Scientist: The target is an archaeal molybdenum-dependent transcriptional regulator, or possibly one domain of it: MCNLKKNEVEKITPKFKVWLEYKGDTILGKGGAELLQTIKDRGSLSSAAKELSLSYRYAWGYLKRIEKRIGRPVVITFKGGVKGGGGMKLTEIGEFILRKYKRFEEFLEFALQNPELWEAYGLRIKKRNRIKGEVIKIDENDNAAIVKMKIKAPVTITSIITREAVEELKLKKGDQVKAIIKATEVMVDKKDG

The starting design is an 83-residue minibinder: SAQRDLRLVAERLIVLIRQRHEQENAAHGVDLPFEASIRENDDGTVTVFVRAPDPAYSDPELDEDRKVITLGPDGMDPPPDDN

The predicted pose of the binder on its target:
Amino acid sequence: MCNLKKNEVEKITPKFKVWLEYKGDTILGKGGAELLQTIKDRGSLSSAAKELSLSYRYAWGYLKRIEKRIGRPVVITFKGGVKGGGGMKLTEIGEFILRKYKRFEEFLEFALQNPELWEAYGLRIKKRNRIKGEVIKIDENDNAAIVKMKIKAPVTITSIITREAVEELKLKKGDQVKAIIKATEVMVDKKDG
Amino acid sequence: SAQRDLRLVAERLIVLIRQRHEQENAAHGVDLPFEASIRENDDGTVTVFVRAPDPAYSDPELDEDRKVITLGPDGMDPPPDDN
Repeated sequence: MCNLKKNEVEKITPKFKVWLEYKGDTILGKGGAELLQTIKDRGSLSSAAKELSLSYRYAWGYLKRIEKRIGRPVVITFKGGVKGGGGMKLTEIGEFILRKYKRFEEFLEFALQNPELWEAYGLRIKKRNRIKGEVIKIDENDNAAIVKMKIKAPVTITSIITREAVEELKLKKGDQVKAIIKATEVMVDKKDG
Repeated sequence: SAQRDLRLVAERLIVLIRQRHEQENAAHGVDLPFEASIRENDDGTVTVFVRAPDPAYSDPELDEDRKVITLGPDGMDPPPDDN
């Protein structure tokens, strides 16, 4: 079975949520990353909150929860910011977690939307088993056909599975296993090879 | 099942993340550890946990942080604890 076929990726239609945890607590998700980025871009919390349609109190509370969970400040406030009021900028830790989140989110978008990179990492969806056999029965109706084939053994079958599956099954060379193939995934081709 | 397919995607994703981590280690001349695990959730989604310290930015307290990804067909759960 080819696990990264285009139609299988499209049928899963994976959506993802990503966040950073520290000692079991969520410290930064998509909303928090947007807040930190907007603070960096605008130079103040009030401007950032306004742009993101958040109350100032909510945005401040969110920053303080991040800082409590990390135990270190992620923003610095200062007086005399642009356009009145005080200003705000990220600390080194604030920059670090924002960069870490964004780099990871960008990588995930790339990885999940590009099945050819999965092929490059050993998950080759174009590599197909081609097994010679003889059609021995065809049962059909108006909409579908069941085709039975007799396969000449021995045959070599390639399966592309994950490293975790290998570890969970404790697969080693020489193990006795079963190849499990859905009937709907068996393609028939009369062409040589 | 849909969750089994999501688990297979999660397992492949871990391979890609590990390879990126190994490339970053090599670029910085280090061999920082990589840990990953998968949780199949009752709602049919799949969560991946990754701890891969960043060789470009060393912080002893944040070395314990980890990246969490939840994969789902639709309507994935919000991040835990938004207060």

Where do they meet?

Colleague: The binder's third strand pairs, backbone to backbone, with target K15, K17, W19 and E21. Its first helix lies against target F104, F107, L108 and Y121, while binder Y57, L62 and D65 cover the region around target Y22, F96 and K100. These structures and all the outcomes are model predictions, not measurements.

Scientist: What does G72->Y do in that third strand?

Colleague: It is predicted to stabilize the complex greatly. Glycine offers only a backbone hydrogen bond to target K15. Tyrosine keeps that bond and lays its side chain against target K15, F16 and K17. Lysines have long hydrocarbon stems, so the ring probably helps by covering surface that glycine leaves bare. Binder D77 also gains a salt bridge to target K15, and binder L13 reaches target L112. This variant becomes the working design.

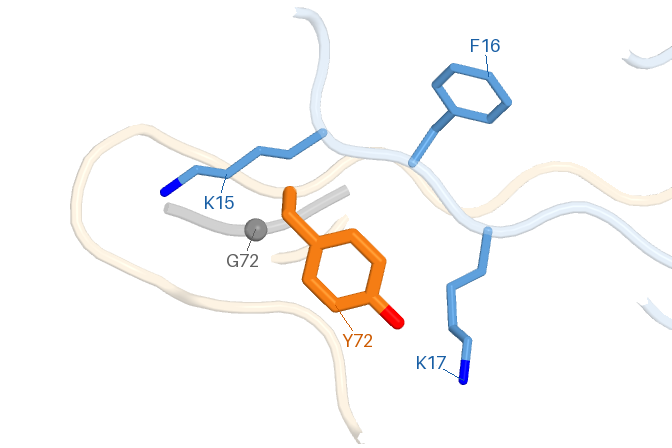
G72->Y beside target K15, F16 and K17, with the old side chain gray, the new one orange and target residues blue. In every panel, a dashed line is a polar contact in that particular model; only those that persist from model to model count as bonds in the text.

Scientist: And L6->M, in the first helix?

Colleague: Predicted stability is about the same. Leucine rests on target Y121, whereas methionine meets target P14, and binder L13 loses touch with target L112. That looks like an even trade of nonpolar contacts, and L6 stays.

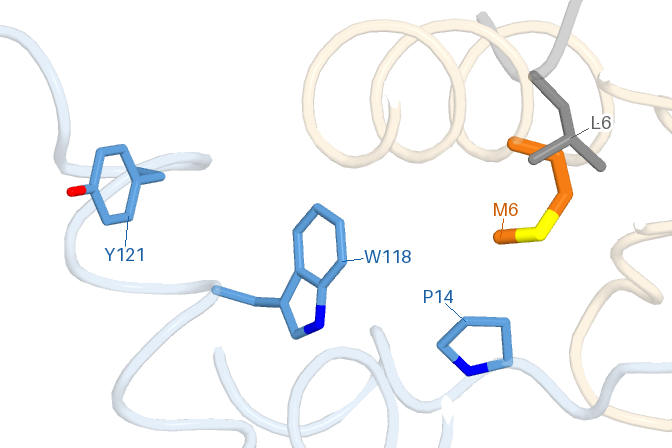
L6->M with target P14, W118 and Y121.

Scientist: Back at position 72, how does Y72->E fare?

Colleague: That variant is less likely to bind, by the model. The backbone bond to target K15 survives, but the ring's packing is gone. Binder I69 also loses target F16, and binder D77 and P78 lose target K15. A negative charge might seem suited to the nearby lysines, yet glutamate forms no salt bridge with them. The site appears to favor a broad packing surface, so Y72 is kept.

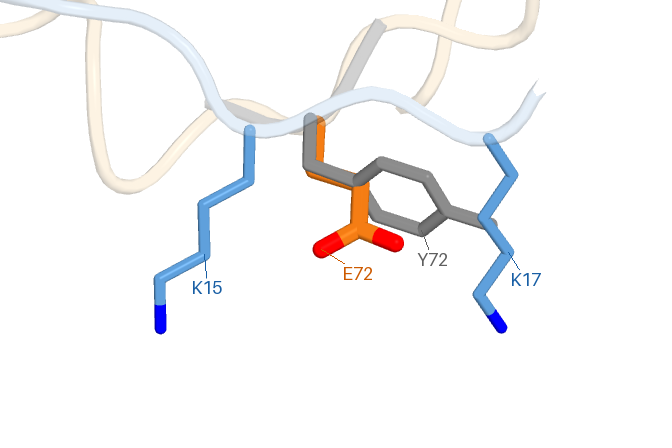
Y72->E near target K15 and K17, with the old binder laid onto the new pose.

Scientist: What about E64->Q, in the second helix?

Colleague: The model finds it about as likely to bind as the working design. Neither side chain holds a lasting contact with the target, which may be why the charge matters so little. Binder L13 slips away from target L112 at no evident cost. E64 remains.

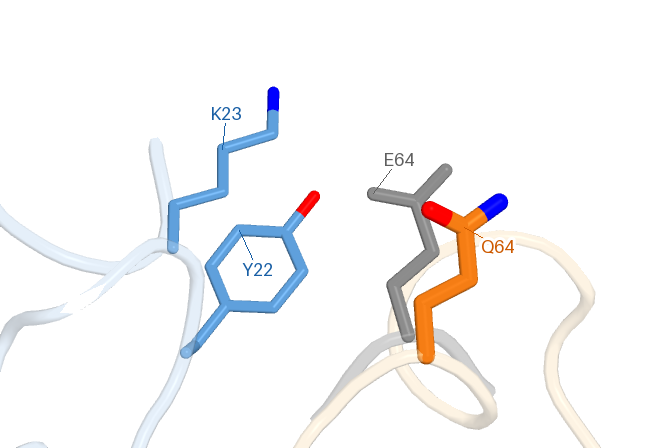
E64->Q near target Y22 and K23.

Scientist: R66->Y puts another ring on the pairing strand. What happens?

Colleague: It leaves predicted stability essentially unchanged. Arginine makes both a backbone hydrogen bond and a salt bridge with target E21. Tyrosine keeps only the backbone bond, and binder Y72 loses its packing against target K17. The salt bridge seems dispensable, but this ring finds no surface to cover, and the swap is not adopted.

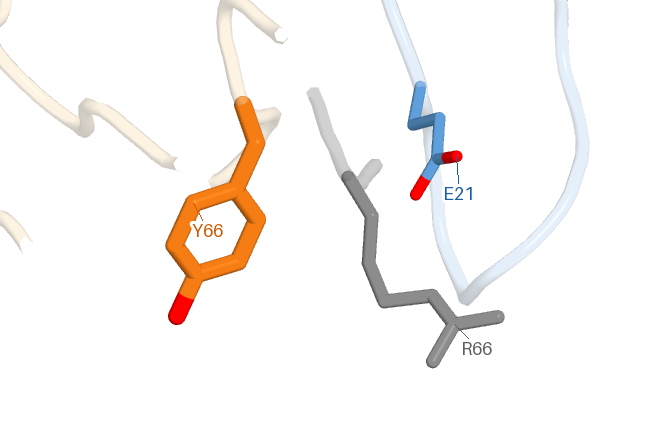
R66->Y opposite target E21.

Scientist: How about E24->Q, in the first helix?

Colleague: This swap is predicted to destabilize the complex. Glutamate forms a salt bridge with target R103, which glutamine only grazes. Binder D65 and K67 also stop packing against target K100, and K67 now has its positive charge near that lysine's. Because glutamine is almost the same size as glutamate, the lost charge is the likely cause. The working design keeps E24.

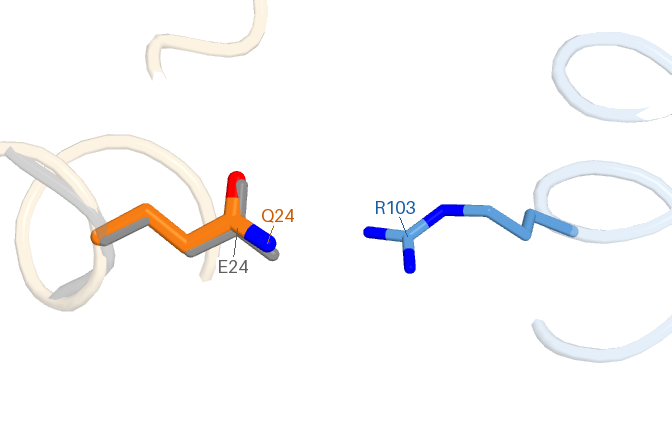
E24->Q beside target R103, with the old binder superimposed on the new pose.

Scientist: What does D74->F do in the loop after the third strand?

Colleague: It is neutral, by the model. Aspartate lies against target Y121 and shares a hydrogen bond with it through the backbone. Phenylalanine instead meets target K11 and I12. Binder L16 gains target F107 and I160, while binder T70 loses its packing on target W19. The gains and losses may cancel, and D74 stays.

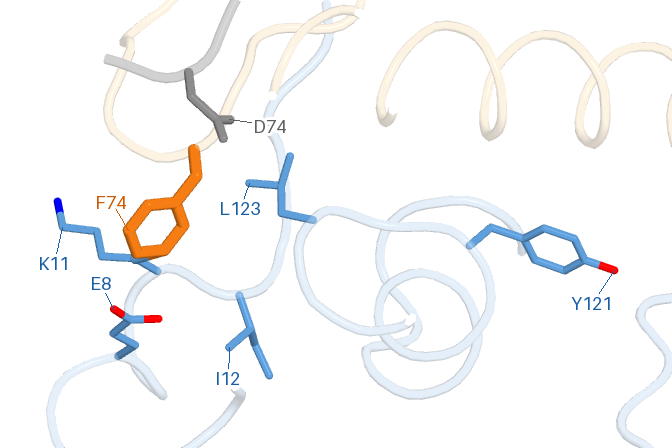
D74->F among target E8, K11, I12, Y121 and L123.

Scientist: And F49->R, in the second strand?

Colleague: Binding is predicted to be about as likely as before. Phenylalanine hardly reaches target E21, whereas arginine forms a salt bridge with it. However, binder R66 loses its own bridge to that glutamate, so one arginine seems simply to replace another. Some packing shifts elsewhere too, and F49 is retained.

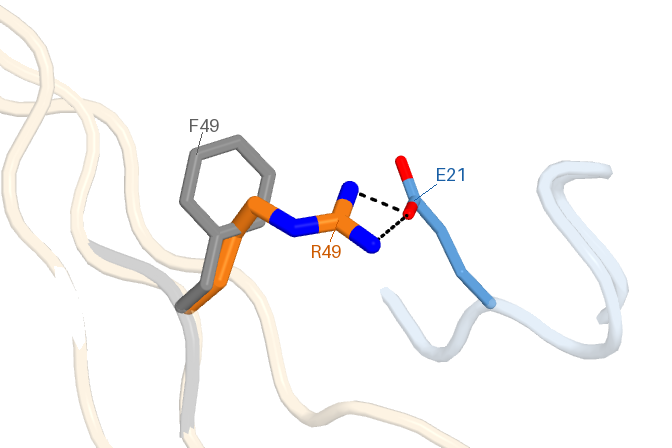
F49->R near target E21, with the old binder overlaid on the new pose.

Scientist: Y57->F removes a hydroxyl from a binder loop. Does that matter?

Colleague: Hardly at all for predicted stability. Tyrosine sits against target F96, R99 and R103, and phenylalanine keeps F96 and R99. Binder L16 also picks up target F107. The hydroxyl appears to contribute little, and the working design is unchanged.

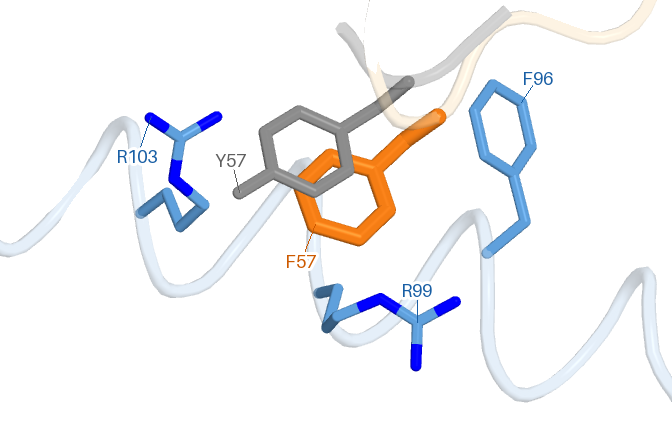
Y57->F against target F96, R99 and R103.

Scientist: What about Y57->R at the same position?

Colleague: The model again sees no real difference. Arginine keeps only the contact with target F96, and binder L13 loses target L112. Replacing a ring with a positive charge near target arginines might be expected to hurt, and the contacts don't explain why it is tolerated. Y57 stays.

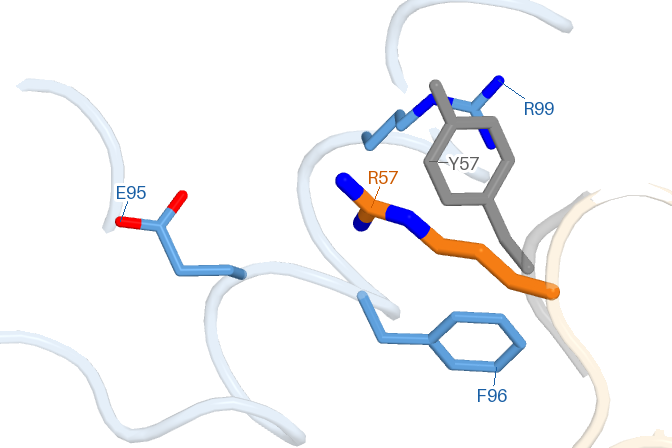
Y57->R near target E95, F96 and R99, with the old binder laid onto the new pose.

Scientist: How does D77->P fare in the binder's tail?

Colleague: Predicted stability holds level. Aspartate's salt bridge to target K15 disappears, and proline finds no consistent partner. Meanwhile binder P79 settles against target K17, and binder L16 against target F107. Either these compensate or the bridge is worth little. D77 is kept.

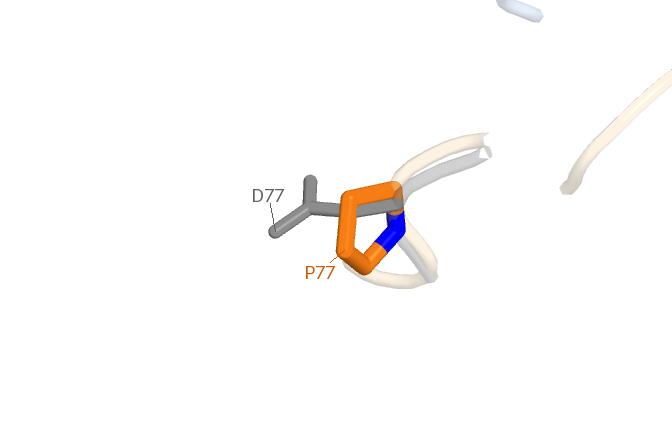
D77->P with the old binder superimposed on the new pose and no target residue close enough to draw.

Scientist: And T70->Q, on the pairing strand?

Colleague: This variant is more likely to bind, by the model. Both residues make the backbone bond to target K17 and rest on target W19, so the local contacts don't explain the gain. Elsewhere, binder L16 gains target F107, binder D74 gains target I12, and binder D81 gains target K17. The longer side chain may help the tail settle, whereas the L16 contact also appears in neutral variants and is unlikely to be enough alone. Q70 joins Y72 in the working design.

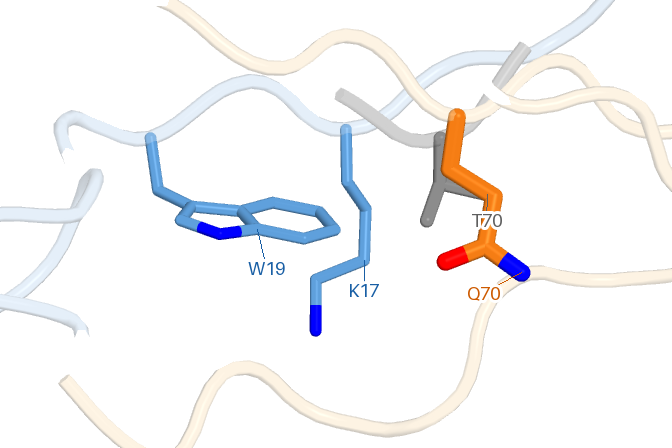
T70->Q beside target K17 and W19.

Scientist: What does K67->Q do on the same strand?

Colleague: The complex is predicted to be about equally stable. Glutamine lies against target L20, K100 and F104, just as lysine does. That suggests the stem of the side chain matters more here than its charged tip. K67 remains.

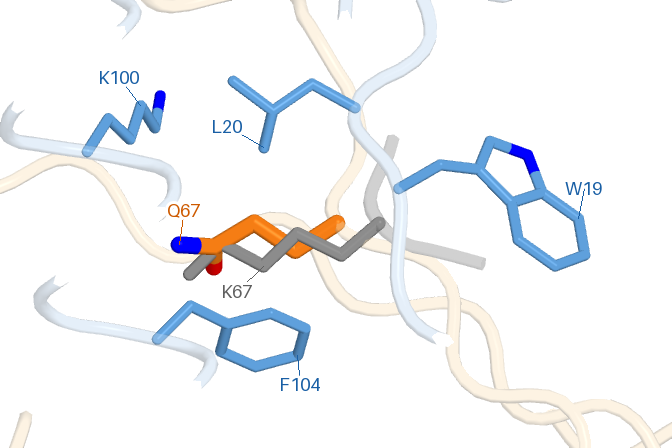
K67->Q among target W19, L20, K100 and F104.

Scientist: What about D65->I, in the loop just before that strand?

Colleague: It is predicted to stabilize the complex. Aspartate touches target Y22 and forms a salt bridge with target K100. Isoleucine gives up the bridge but nestles among target L20, Y22, I27 and K100. This largely nonpolar pocket probably suits a branched hydrocarbon better than a carboxylate, which is costly to remove from water. Binder A52, D54 and E64 also gain contacts with target K100, F96 and Y22, respectively, although binder L62 loses target Y22 and binder D74 loses target I12. I65 is carried forward.

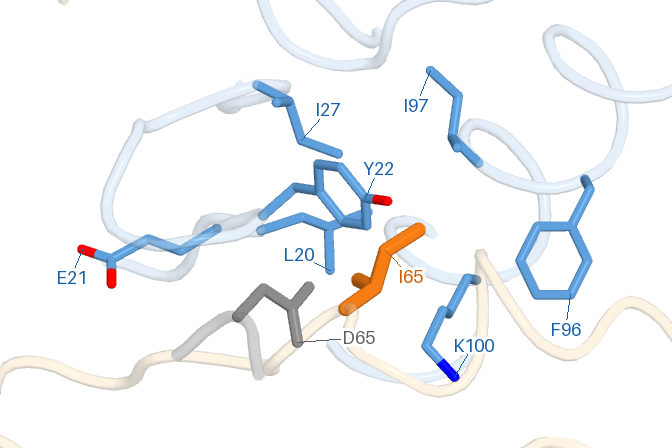
D65->I surrounded by target L20, Y22, I27, F96, I97 and K100.

Scientist: How does E61->Q fare in the second helix?

Colleague: By the model, it is neither more nor less likely to bind. Glutamate's salt bridge with target R72 becomes a hydrogen bond, and glutamine also bonds to the backbone of target I70 and touches target Y22. These may make up for the lost charge pairing. Contacts along the binder's first helix shuffle as well, and E61 stays.

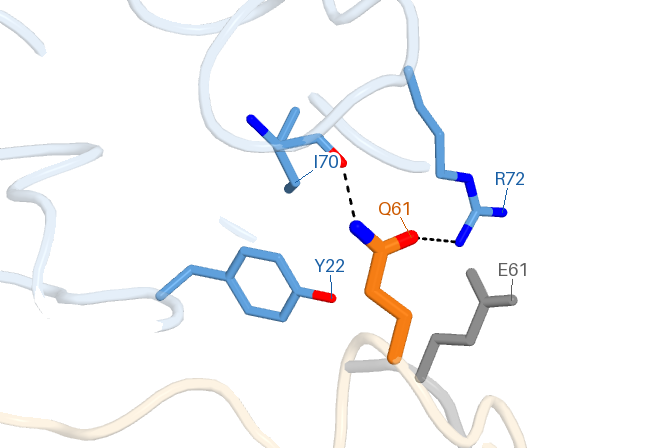
E61->Q near target Y22, I70 and R72, with the old binder overlaid on the new pose.

Scientist: And D74->Y?

Colleague: It makes no appreciable difference to predicted stability. In this working design, aspartate only brushes target K11, Y121 and I125, while tyrosine leans on K11. Binder V9 gains target W118, and binder R12 trades target L117 for Y121. As with phenylalanine, a ring in this loop finds a contact without an evident benefit, so D74 is retained.

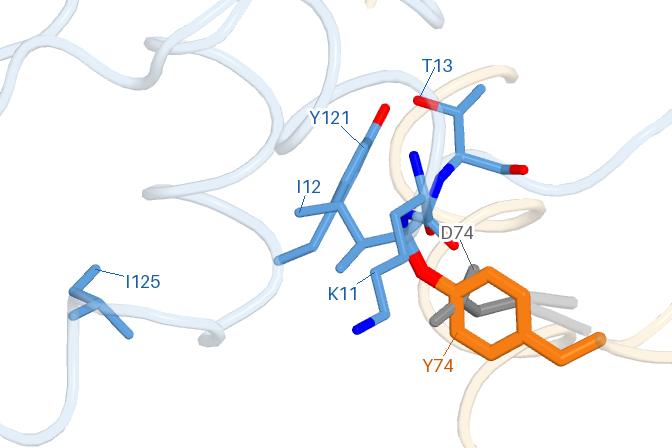
D74->Y with target K11, I12, T13, Y121 and I125.

Scientist: Which design ranks highest overall?

Colleague: The one with G72->Y + T70->Q + D65->I. By the model, it is far more likely to bind than the start, and its interface is predicted with confidence. Its sequence is: SAQRDLRLVAERLIVLIRQRHEQENAAHGVDLPFEASIRENDDGTVTVFVRAPDPAYSDPELDEIRKVIQLYPDGMDPPPDDN

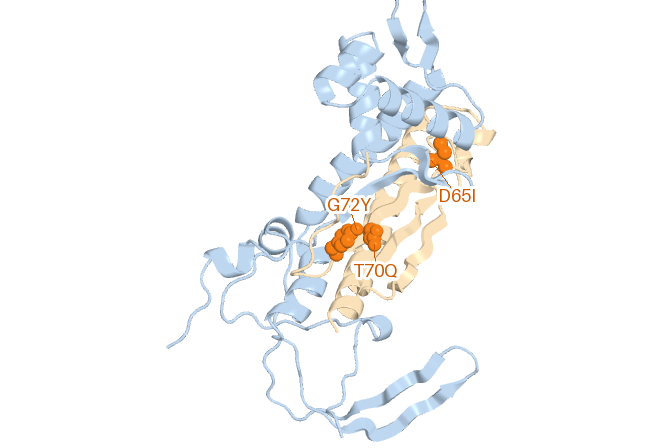
The whole final complex, with the target pale blue, the binder pale orange and the side chains that differ from the start as orange spheres.

Scientist: So what does this target want from a binder?

Colleague: The predictions favor a strand paired along target K15 to E21, with side chains that cover the neighboring surface. That means a ring such as tyrosine at binder position 72, over target K15, F16 and K17, and glutamine in preference to threonine at 70, beside target W19. At binder 65 they favor a nonpolar side chain such as isoleucine, for the pocket formed by target L20, Y22, I27 and K100. Binder 24 is best kept acidic, facing target R103. Binder L16, I17, L62 and I69 supply further nonpolar packing against the target's helices, though no variant tests them.

The swaps to avoid, by the model, are glutamate in place of the ring at 72 and removal of the charge at 24. Binder positions 6, 49, 57, 61, 64, 66, 67, 74 and 77 tolerate the swaps tried but gain nothing from them. Salt bridges need judging individually: those from binder 61, 66 and 77 appear replaceable, and the predictions favor trading the one at 65 for packing while keeping the one at 24.